Mutational analysis of a minibinder against a DUF218 domain-containing protein

Target sequence: MCNEKIRDEGNSPPLTDRSDDTDGNDVSGMDNDCKQWAQVLWNYLRLGQPLVKSDVIIGLGCHDIRVAERAATLYLENWAPWILFTGYLGNHTVGVWHQSEADVFAETATKLGVPADKIILEKKATNTGENIRFAYQTLKDNNIPAKRIILVQQPFMERRVYATYLRQWPEDKENVQAVVTSPMMEMDEYPNSHVGNMDNLIGYMLAVLERIRDYPKKGFQVEQEIFPEVYDAQRKLLQAGYQPK

Starting binder sequence: SPVPTDEEVEEIVKRLLAEQGLDPSKVTEENWRFFARVALKMLRAMGVSGENVDQLARWVEANPLDDDDPFKLPFGTDPEANRALMRQLLGQ

Predicted starting complex, target first:
């Protein structure tokens, strides 16, 4: 789902080229063109799936505790009777955090009022594929039903998480339903002192887009179409000096 | 040569870290998979070889992740710099 119009070439400078201006290549202070290209990535990477009452909420570990807050809120609003948090350490927490992602997320959820005995921990996963596979095994080991699942991750990870789920969840997808969700926020609300600034976010989105392009060939995700306007936004951001993180 | 079992890899990782002067008791049931991959990256960067390194490599190859360069840790050829980084990761 896309919440903003994709600019065309005739009406506005969604593209930085030499005929429009040289300011489009200056990434200091983030200009409007870079924000528009970043917004294209954000809109593509979110899926916006509607929630369904489910057996379990699975919070996938990452460096943003707002994922745990979203999972806790969903539990408290009766979307599912269980939360599973999954994750040891990953790309953005290694060398920074001194507890597992699952432990940090569980602490956050209990402070918000989720009973500790309704939280199941999976503390070994170090990437999205392991989050999916180890979450499945942990639910099986605890005899928690998982025919309907809510997956929770950062907004720009929704598309990748869902594609990873479709490929790596160890059941026939005819026998399980999943939806993916995230903390509800606009792109400009993502930066804070814990997750970084807008430049960091652009780097994260560029890295996620590369994985969507490349990981299906490796068997890690199902294939997903990347539209021409998304490729164009990626190219412009790279030309402006942003790098995948 | 067969792929080692998970139990064998956990012990191999502890042994390889001890041989590098690192505390193997910091490798646990929860984190040994992380250290299996990180230790292999460190040891390859230092040019360390041997049967235990080969066994570790076979396990990593048989248990691929969805990220070919996990964690982007800057292990290089300097053994003391590598050990310092590893000590930080082990919580020392």
């Amino acid at each position: 789902m896309c919440n903003e119009k994709i600019r065309d070439e005739g009406n506005s400078p969604p593209l930085t080229d030499r005929s429009d201006d040289t300011d489009g290549n200056d990434v200091s202070g983030m200009d409007n063109d870079c924000k528009q290209w970043a917004q294209v990535l954000w809109n593509y990477l979110r899926l916006g799936q509607p929630l369904v009452k489910s057996d379990v909420i699975i919070g996938l570990g990452c460096h943003d505790i707002r994922v745990a807050e979203r999972a806790a809120t969903l539990y408290l609003e009766n979307w599912a009777p269980w939360i599973l948090f999954t994750g040891y350490l990953g790309n953005h927490t290694v060398g920074v955090w001194h507890q597992s992602e699952a432990d940090v997320f569980a602490e956050t959820a209990t402070k918000l009022g989720v009973p500790a005995d309704k939280i199941i921990l999976e503390k070994k996963a170090t990437n999205t594929g392991e989050n999916i596979r180890f979450a499945y095994q942990t639910l099986k080991d605890n005899n928690i039903p998982a025919k309907r699942i809510i997956l929770v991750q950062q907004p720009f990870m929704e598309r990748r998480v869902y594609a990873t789920y479709l490929r790596q969840w160890p059941e026939d997808k005819e026998n399980v339903q999943a939806v993916v969700t995230s903390p509800m926020m606009e792109m400009d609300e993502y930066p804070n002192s814990h997750v970084g600034n807008m430049d960091n976010l652009i780097g994260y989105m560029l890295a996620v887009l590369e994985r969507i392009r490349d990981y299906p060939k490796k068997g890690f995700q199902v294939e997903q179409e990347i539209f021409p306007e998304v490729y164009d936004a990626q190219r412009k951001l790279l030309q402006a000096g942003y790098q995948p993180k | 040569s067969p792929v080692p079992t998970d139990e064998e890899v956990e012990e191999i990782v502890k042994r390889l870290l001890a041989e590098q002067g690192l505390d193997p008791s910091k490798v646990t049931e929860e984190n040994w998979r992380f250290f299996a991959r990180v230790a292999l990256k460190m040891l390859r960067a230092m040019g360390v070889s041997g049967e235990n390194v080969d066994q570790l490599a076979r396990w990593v190859e048989a248990n691929p992740l969805d990220d070919d360069d996990p964690f982007k840790l800057p292990f290089g050829t300097d053994p003391e710099a590598n050990r310092a980084l590893m000590r930080q990761l082990l919580g020392q």

The target was a DUF218 domain-containing protein from jawed vertebrates, possibly a single domain of it. The site combined target loops (Y88 to N91, V94, K123, K124, T126, N127 and F220) with helical residues (T128 to E130, R133, F134, R160, T164, Q168, R211 and Y215). The 92-residue binder began without a reliably modelled pose. All structures and binding effects described here were predicted by computation, and none was measured. Each variant was built on, and compared with, the current lead, initially the starting design.

1. N52D, in binder helix 3, left computed binding essentially unchanged. Exchanging an amide for a similarly sized carboxylate gave no dependable pose, so there were no contacts to compare. The mutation was dropped.

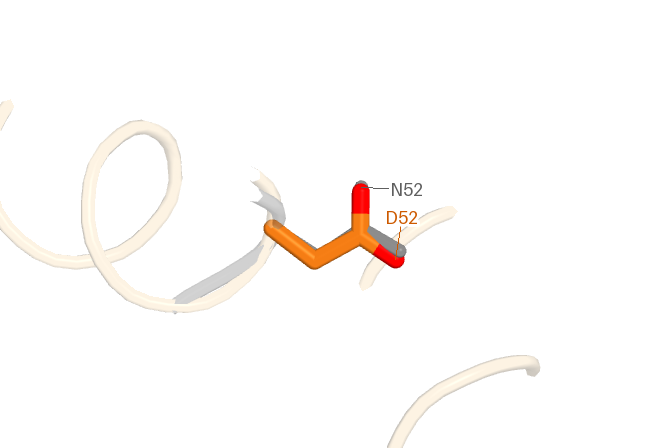
N52D with the old binder superposed on the new pose, the old side chain gray and the new one orange; target residues, blue in the close-ups, are too distant to appear here. These views use one predicted model apiece and draw its polar contacts as dashes; the text goes by what most predictions agree on, which may be fewer bonds.

2. I12V, in helix 1, was predicted to bind about as well as the current lead. The side chain lost one carbon, the binder's placement remained uncertain, and the starting design was retained.

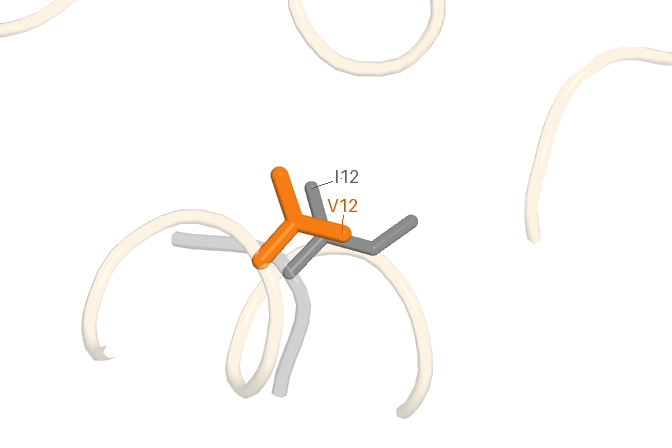
Binder mutation I12V, with no target residue near enough to draw.

3. F35L, in helix 2, had no appreciable effect on predicted binding. An aliphatic side chain in place of the aromatic ring left the pose unresolved, and the mutation was not kept.

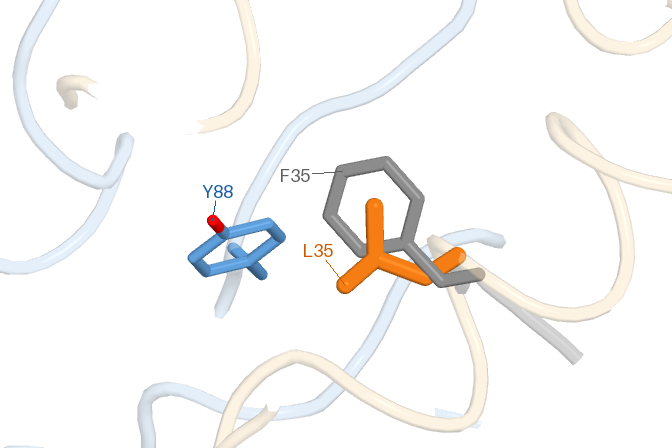
Binder mutation F35L with target Y88.

4. K26R/D66L, both in loops, was predicted to improve binding greatly and became the current lead. The binder now took a defined pose, in which L66 lay against target R133 and F220 and its backbone hydrogen-bonded to target Q168. Binder R26 made no lasting contact. Leucine can pack against both an aromatic ring and the aliphatic stem of arginine, so D66L was the likelier cause, although neither mutation was tested alone.

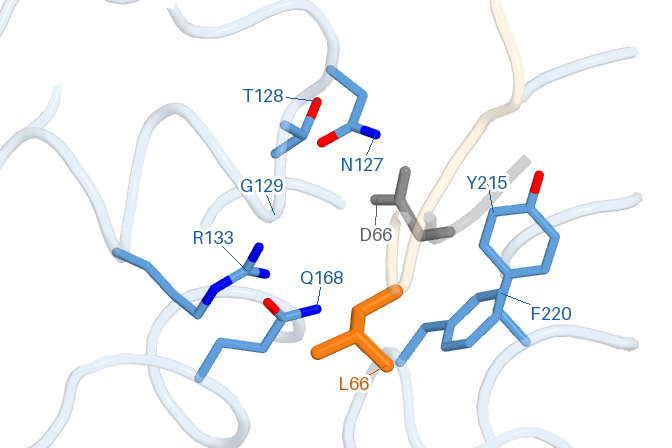
Binder mutation D66L among target residues including R133, Q168 and F220.

5. With the loop mutations L65V/K72D, computed binding stayed about level. Binder L65 had grazed target T126, N127, E130 and R133, whereas V65 grazed target N127 and F220. Position 72 did not engage the target with either charge. Both positions appeared peripheral, and the current lead stood.

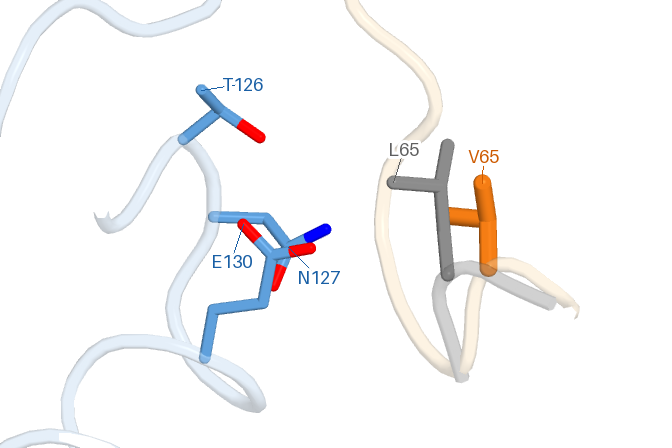
Binder mutation L65V with target T126, N127 and E130.

6. E29D/E30L/F35L, spanning a loop and helix 2, was predicted to impair binding severely and was discarded. The shorter D29 lost the salt bridge from E29 to target K124. L30 packed against target Y88 and K123 but could not keep the salt bridge to K123, and L35 lost a marginal contact with Y88. Elsewhere, binder D68 lost its hydrogen bond to target N91. Breaking two charge pairs plausibly contributed, but the individual effects could not be separated.

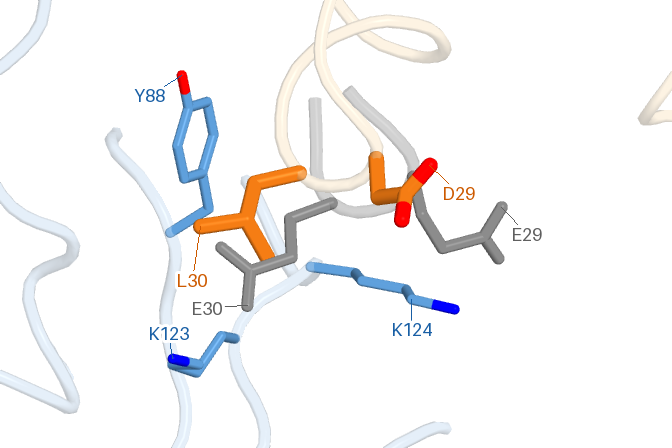
Binder mutations E29D and E30L with target Y88, K123 and K124.

7. L65V/K72D/L85K, combining the earlier loop pair with a mutation in helix 4, was predicted to bind more tightly, and all three mutations were carried forward. V65 again only brushed target N127 and F220, and positions 72 and 85 had no persistent contacts before or after. Packing appeared between binder E29 and target K124 and between binder E30 and target Y88, while binder F71 replaced F34 against target V94. Because the pair alone had been neutral, the comparison pointed to L85K, at least in this background, presumably through an indirect effect.

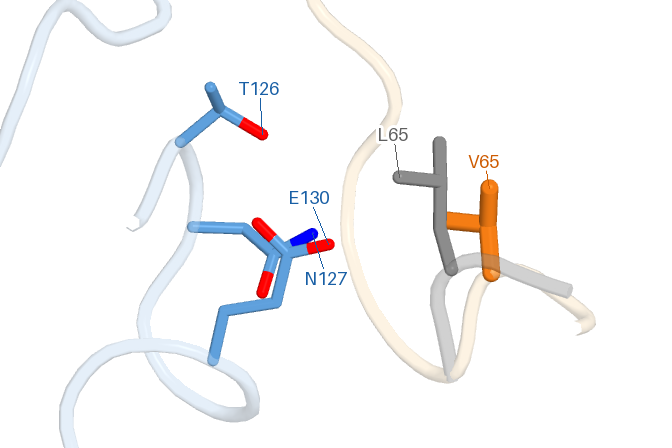
Binder mutation L65V beside target T126, N127 and E130.

8. W32E/S49T, in helix 2 and a loop respectively, was predicted to stabilize the complex and became the current lead. Neither position held a steady contact with the target before or after. However, binder N31 gained a hydrogen bond to target Y88, and binder R33 no longer sat close to the like-charged target K124. Reduced repulsion may have helped, but neither mutation could be credited individually.

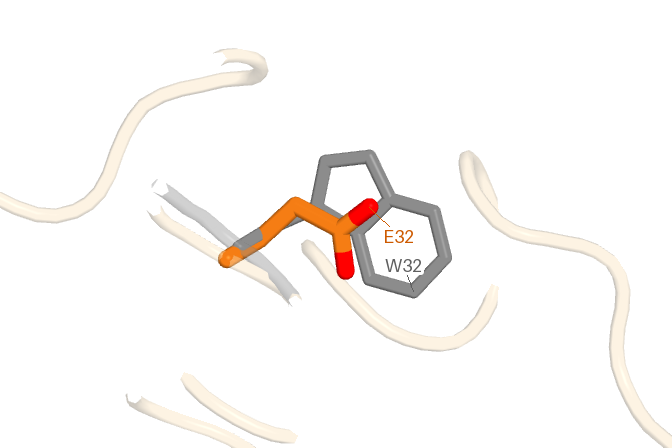
Binder mutation W32E, with no target residue within drawing distance.

9. With the loop mutations L66K/F71L, computed binding went down sharply, and the variant was set aside. No reliable pose remained. Binder L66 had packed against target R133 and F220, and binder F71 against target V94 and T126. Lysine would bring a positive charge beside R133, and leucine would offer less packing surface than phenylalanine, so either change could have been responsible.

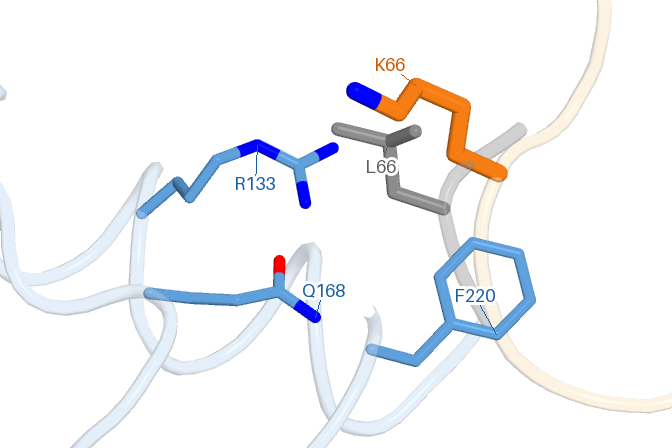
Binder mutation L66K with target R133, Q168 and F220.

10. F35V, in helix 2, was predicted to improve binding and was incorporated into the current lead. Neither side chain made a stable target contact, but the interface shifted. Binder E32 gained a salt bridge to target K124, and binder F34 and F71 gained packing against target T126 and Y88 respectively. Binder N31 lost its hydrogen bond and packing with Y88. The small, branched valine may have let neighbouring residues settle differently. Leucine had been tried here only in the unposed starting design or alongside other mutations, so no general preference for smaller residues was established.

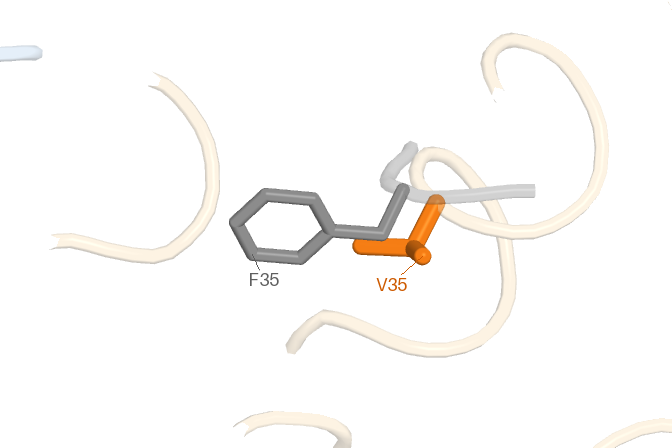
Binder mutation F35V, with no target residue close enough to show.

11. The loop mutations D67L/P70N were predicted to destabilize the complex greatly and were not retained. The binder could no longer be placed with confidence. Its D67 had formed a salt bridge with target R160, hydrogen-bonded to the backbone of target G129, and packed against N127 and G129. Its P70 had rested against target G90, N91 and T126. Leucine could make neither polar interaction, and removing proline may also have loosened the loop.

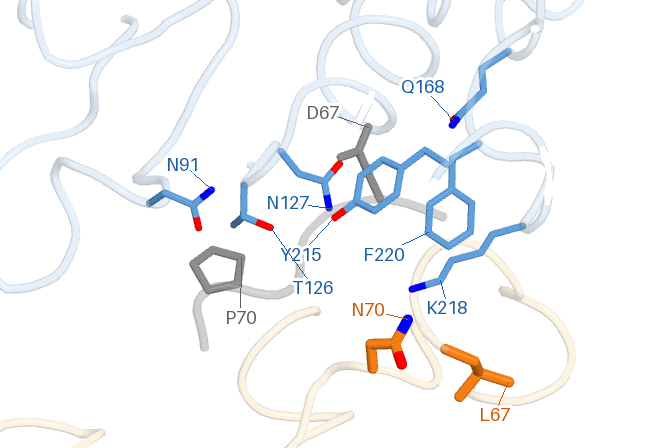
Binder mutations D67L and P70N, superposed on the earlier design's pose, with target residues including N91, T126 and N127.

12. E32W/V65F/L66D, in helix 2 and a loop, was predicted to bind far more weakly, and the current lead was kept. The defined pose was lost. W32 removed the carboxylate that had paired with target K124, F65 added bulk at a marginal contact, and D66 put a charge where leucine had packed against target R133 and F220. The result agreed with variants 4 and 9 in suggesting a preference for a hydrophobic residue at binder position 66, although none of them isolated it.

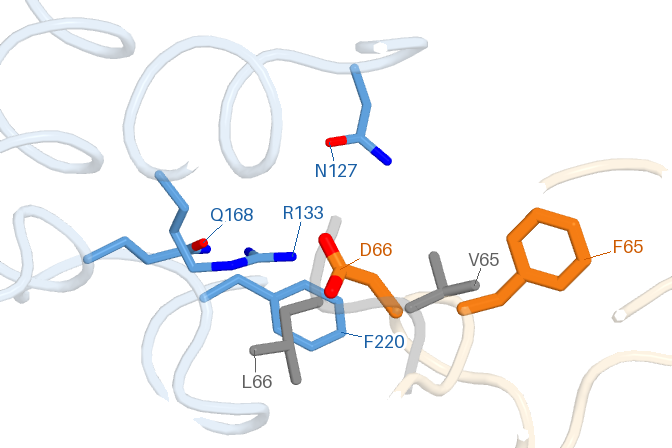
Binder mutations V65F and L66D, superposed on the earlier design's pose, with target N127, R133, Q168 and F220.

13. E30Q/R33H/D67T, affecting two loops and helix 2, was predicted to impair binding heavily and was rejected. The pose again became uncertain. Binder E30 had packed against target Y88 and K123, and binder R33 against target F134. Threonine at position 67 could still form hydrogen bonds but lacked the charge to pair with target R160, a plausible cause that the other two mutations confounded.

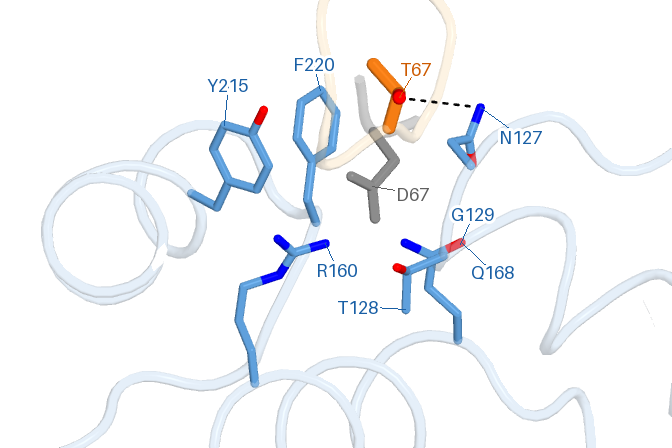
Binder mutation D67T among target residues including N127, G129 and R160.

14. With the loop mutations E30S/D68E, computed binding went down steeply, and neither was kept, although a pose persisted. Binder S30 still contacted target Y88 and exchanged packing on target K123 for a hydrogen bond to its backbone. Binder E68 preserved the hydrogen bonds to target N91, N127 and Y215 and the salt bridge to target R211. It lost the salt bridge to target R160 and the packing against N91, R211 and Y215. The extra methylene probably fitted poorly despite the conserved charge, though E30S may have contributed.

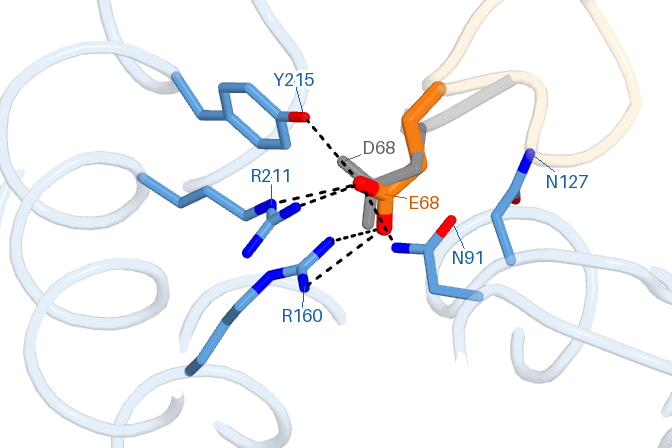
Binder mutation D68E with target N91, N127, R160, R211 and Y215.

15. The loop mutation D67S was predicted to destabilize the complex severely and was not adopted. This single change sufficed to leave the binder without a dependable pose. Serine, like leucine and threonine before it, lacked the carboxylate of D67. Loss of the salt bridge to target R160, perhaps with the hydrogen bond to the target G129 backbone, was therefore an explanation consistent with all three substitutions.

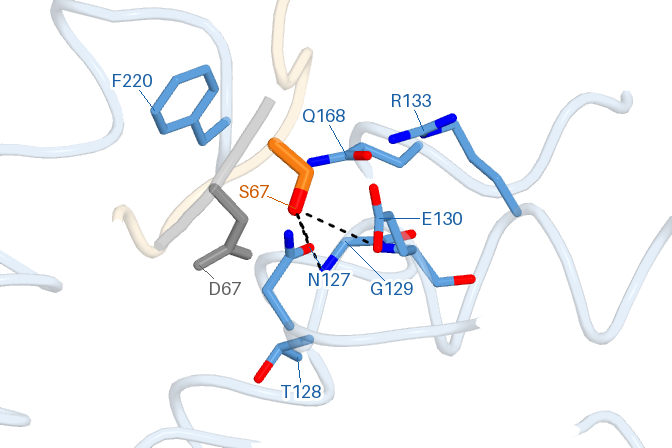
Binder mutation D67S among target residues including N127, T128 and G129.

The best design was variant 10, which carried K26R/W32E/F35V/S49T/L65V/D66L/K72D/L85K. It had a confidently modelled interface and was predicted to bind far more tightly than the starting design.

Final binder sequence: SPVPTDEEVEEIVKRLLAEQGLDPSRVTEENERFVARVALKMLRAMGVTGENVDQLARWVEANPVLDDDPFDLPFGTDPEANRAKMRQLLGQ

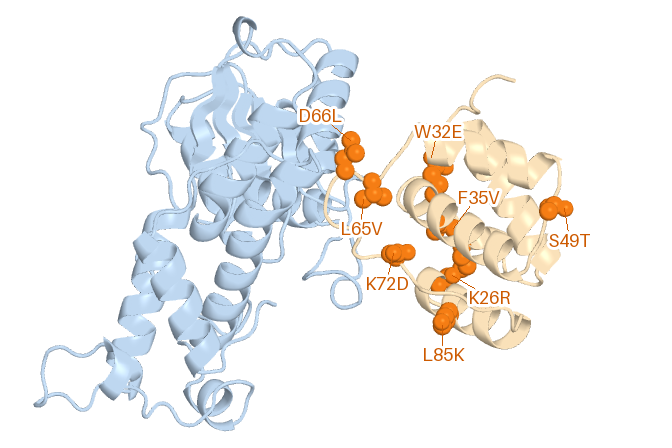
The final complex, with the target pale blue, the binder pale orange and side chains differing from the start shown as orange spheres.

The predictions favored an interface centred on binder loop residues 66 to 71. The most direct evidence supported aspartate at 67, paired with target R160 and the G129 backbone. Combined mutations supported leucine at 66 against target R133 and F220, and aspartate at 68 bridging target R160 and R211. More tentatively, they supported proline at 70 against target G90, N91 and T126, and phenylalanine at 71 against target Y88, L89, V94 and T126.

A second patch lay in and just before binder helix 2, where the favored design placed acidic E30 and E32 beside target K123 and K124. Binder R33 packed against target F134, binder F34 against target Y88 and T126, and binder R37 paired with target E130. Valine at 35 and lysine at 85 were favored without direct contacts. The predictions argued against removing the charge at binder position 67 and, with less certain attribution, against charged residues at 66, a longer acid at 68, and loss of the acidic side chains facing the two target lysines.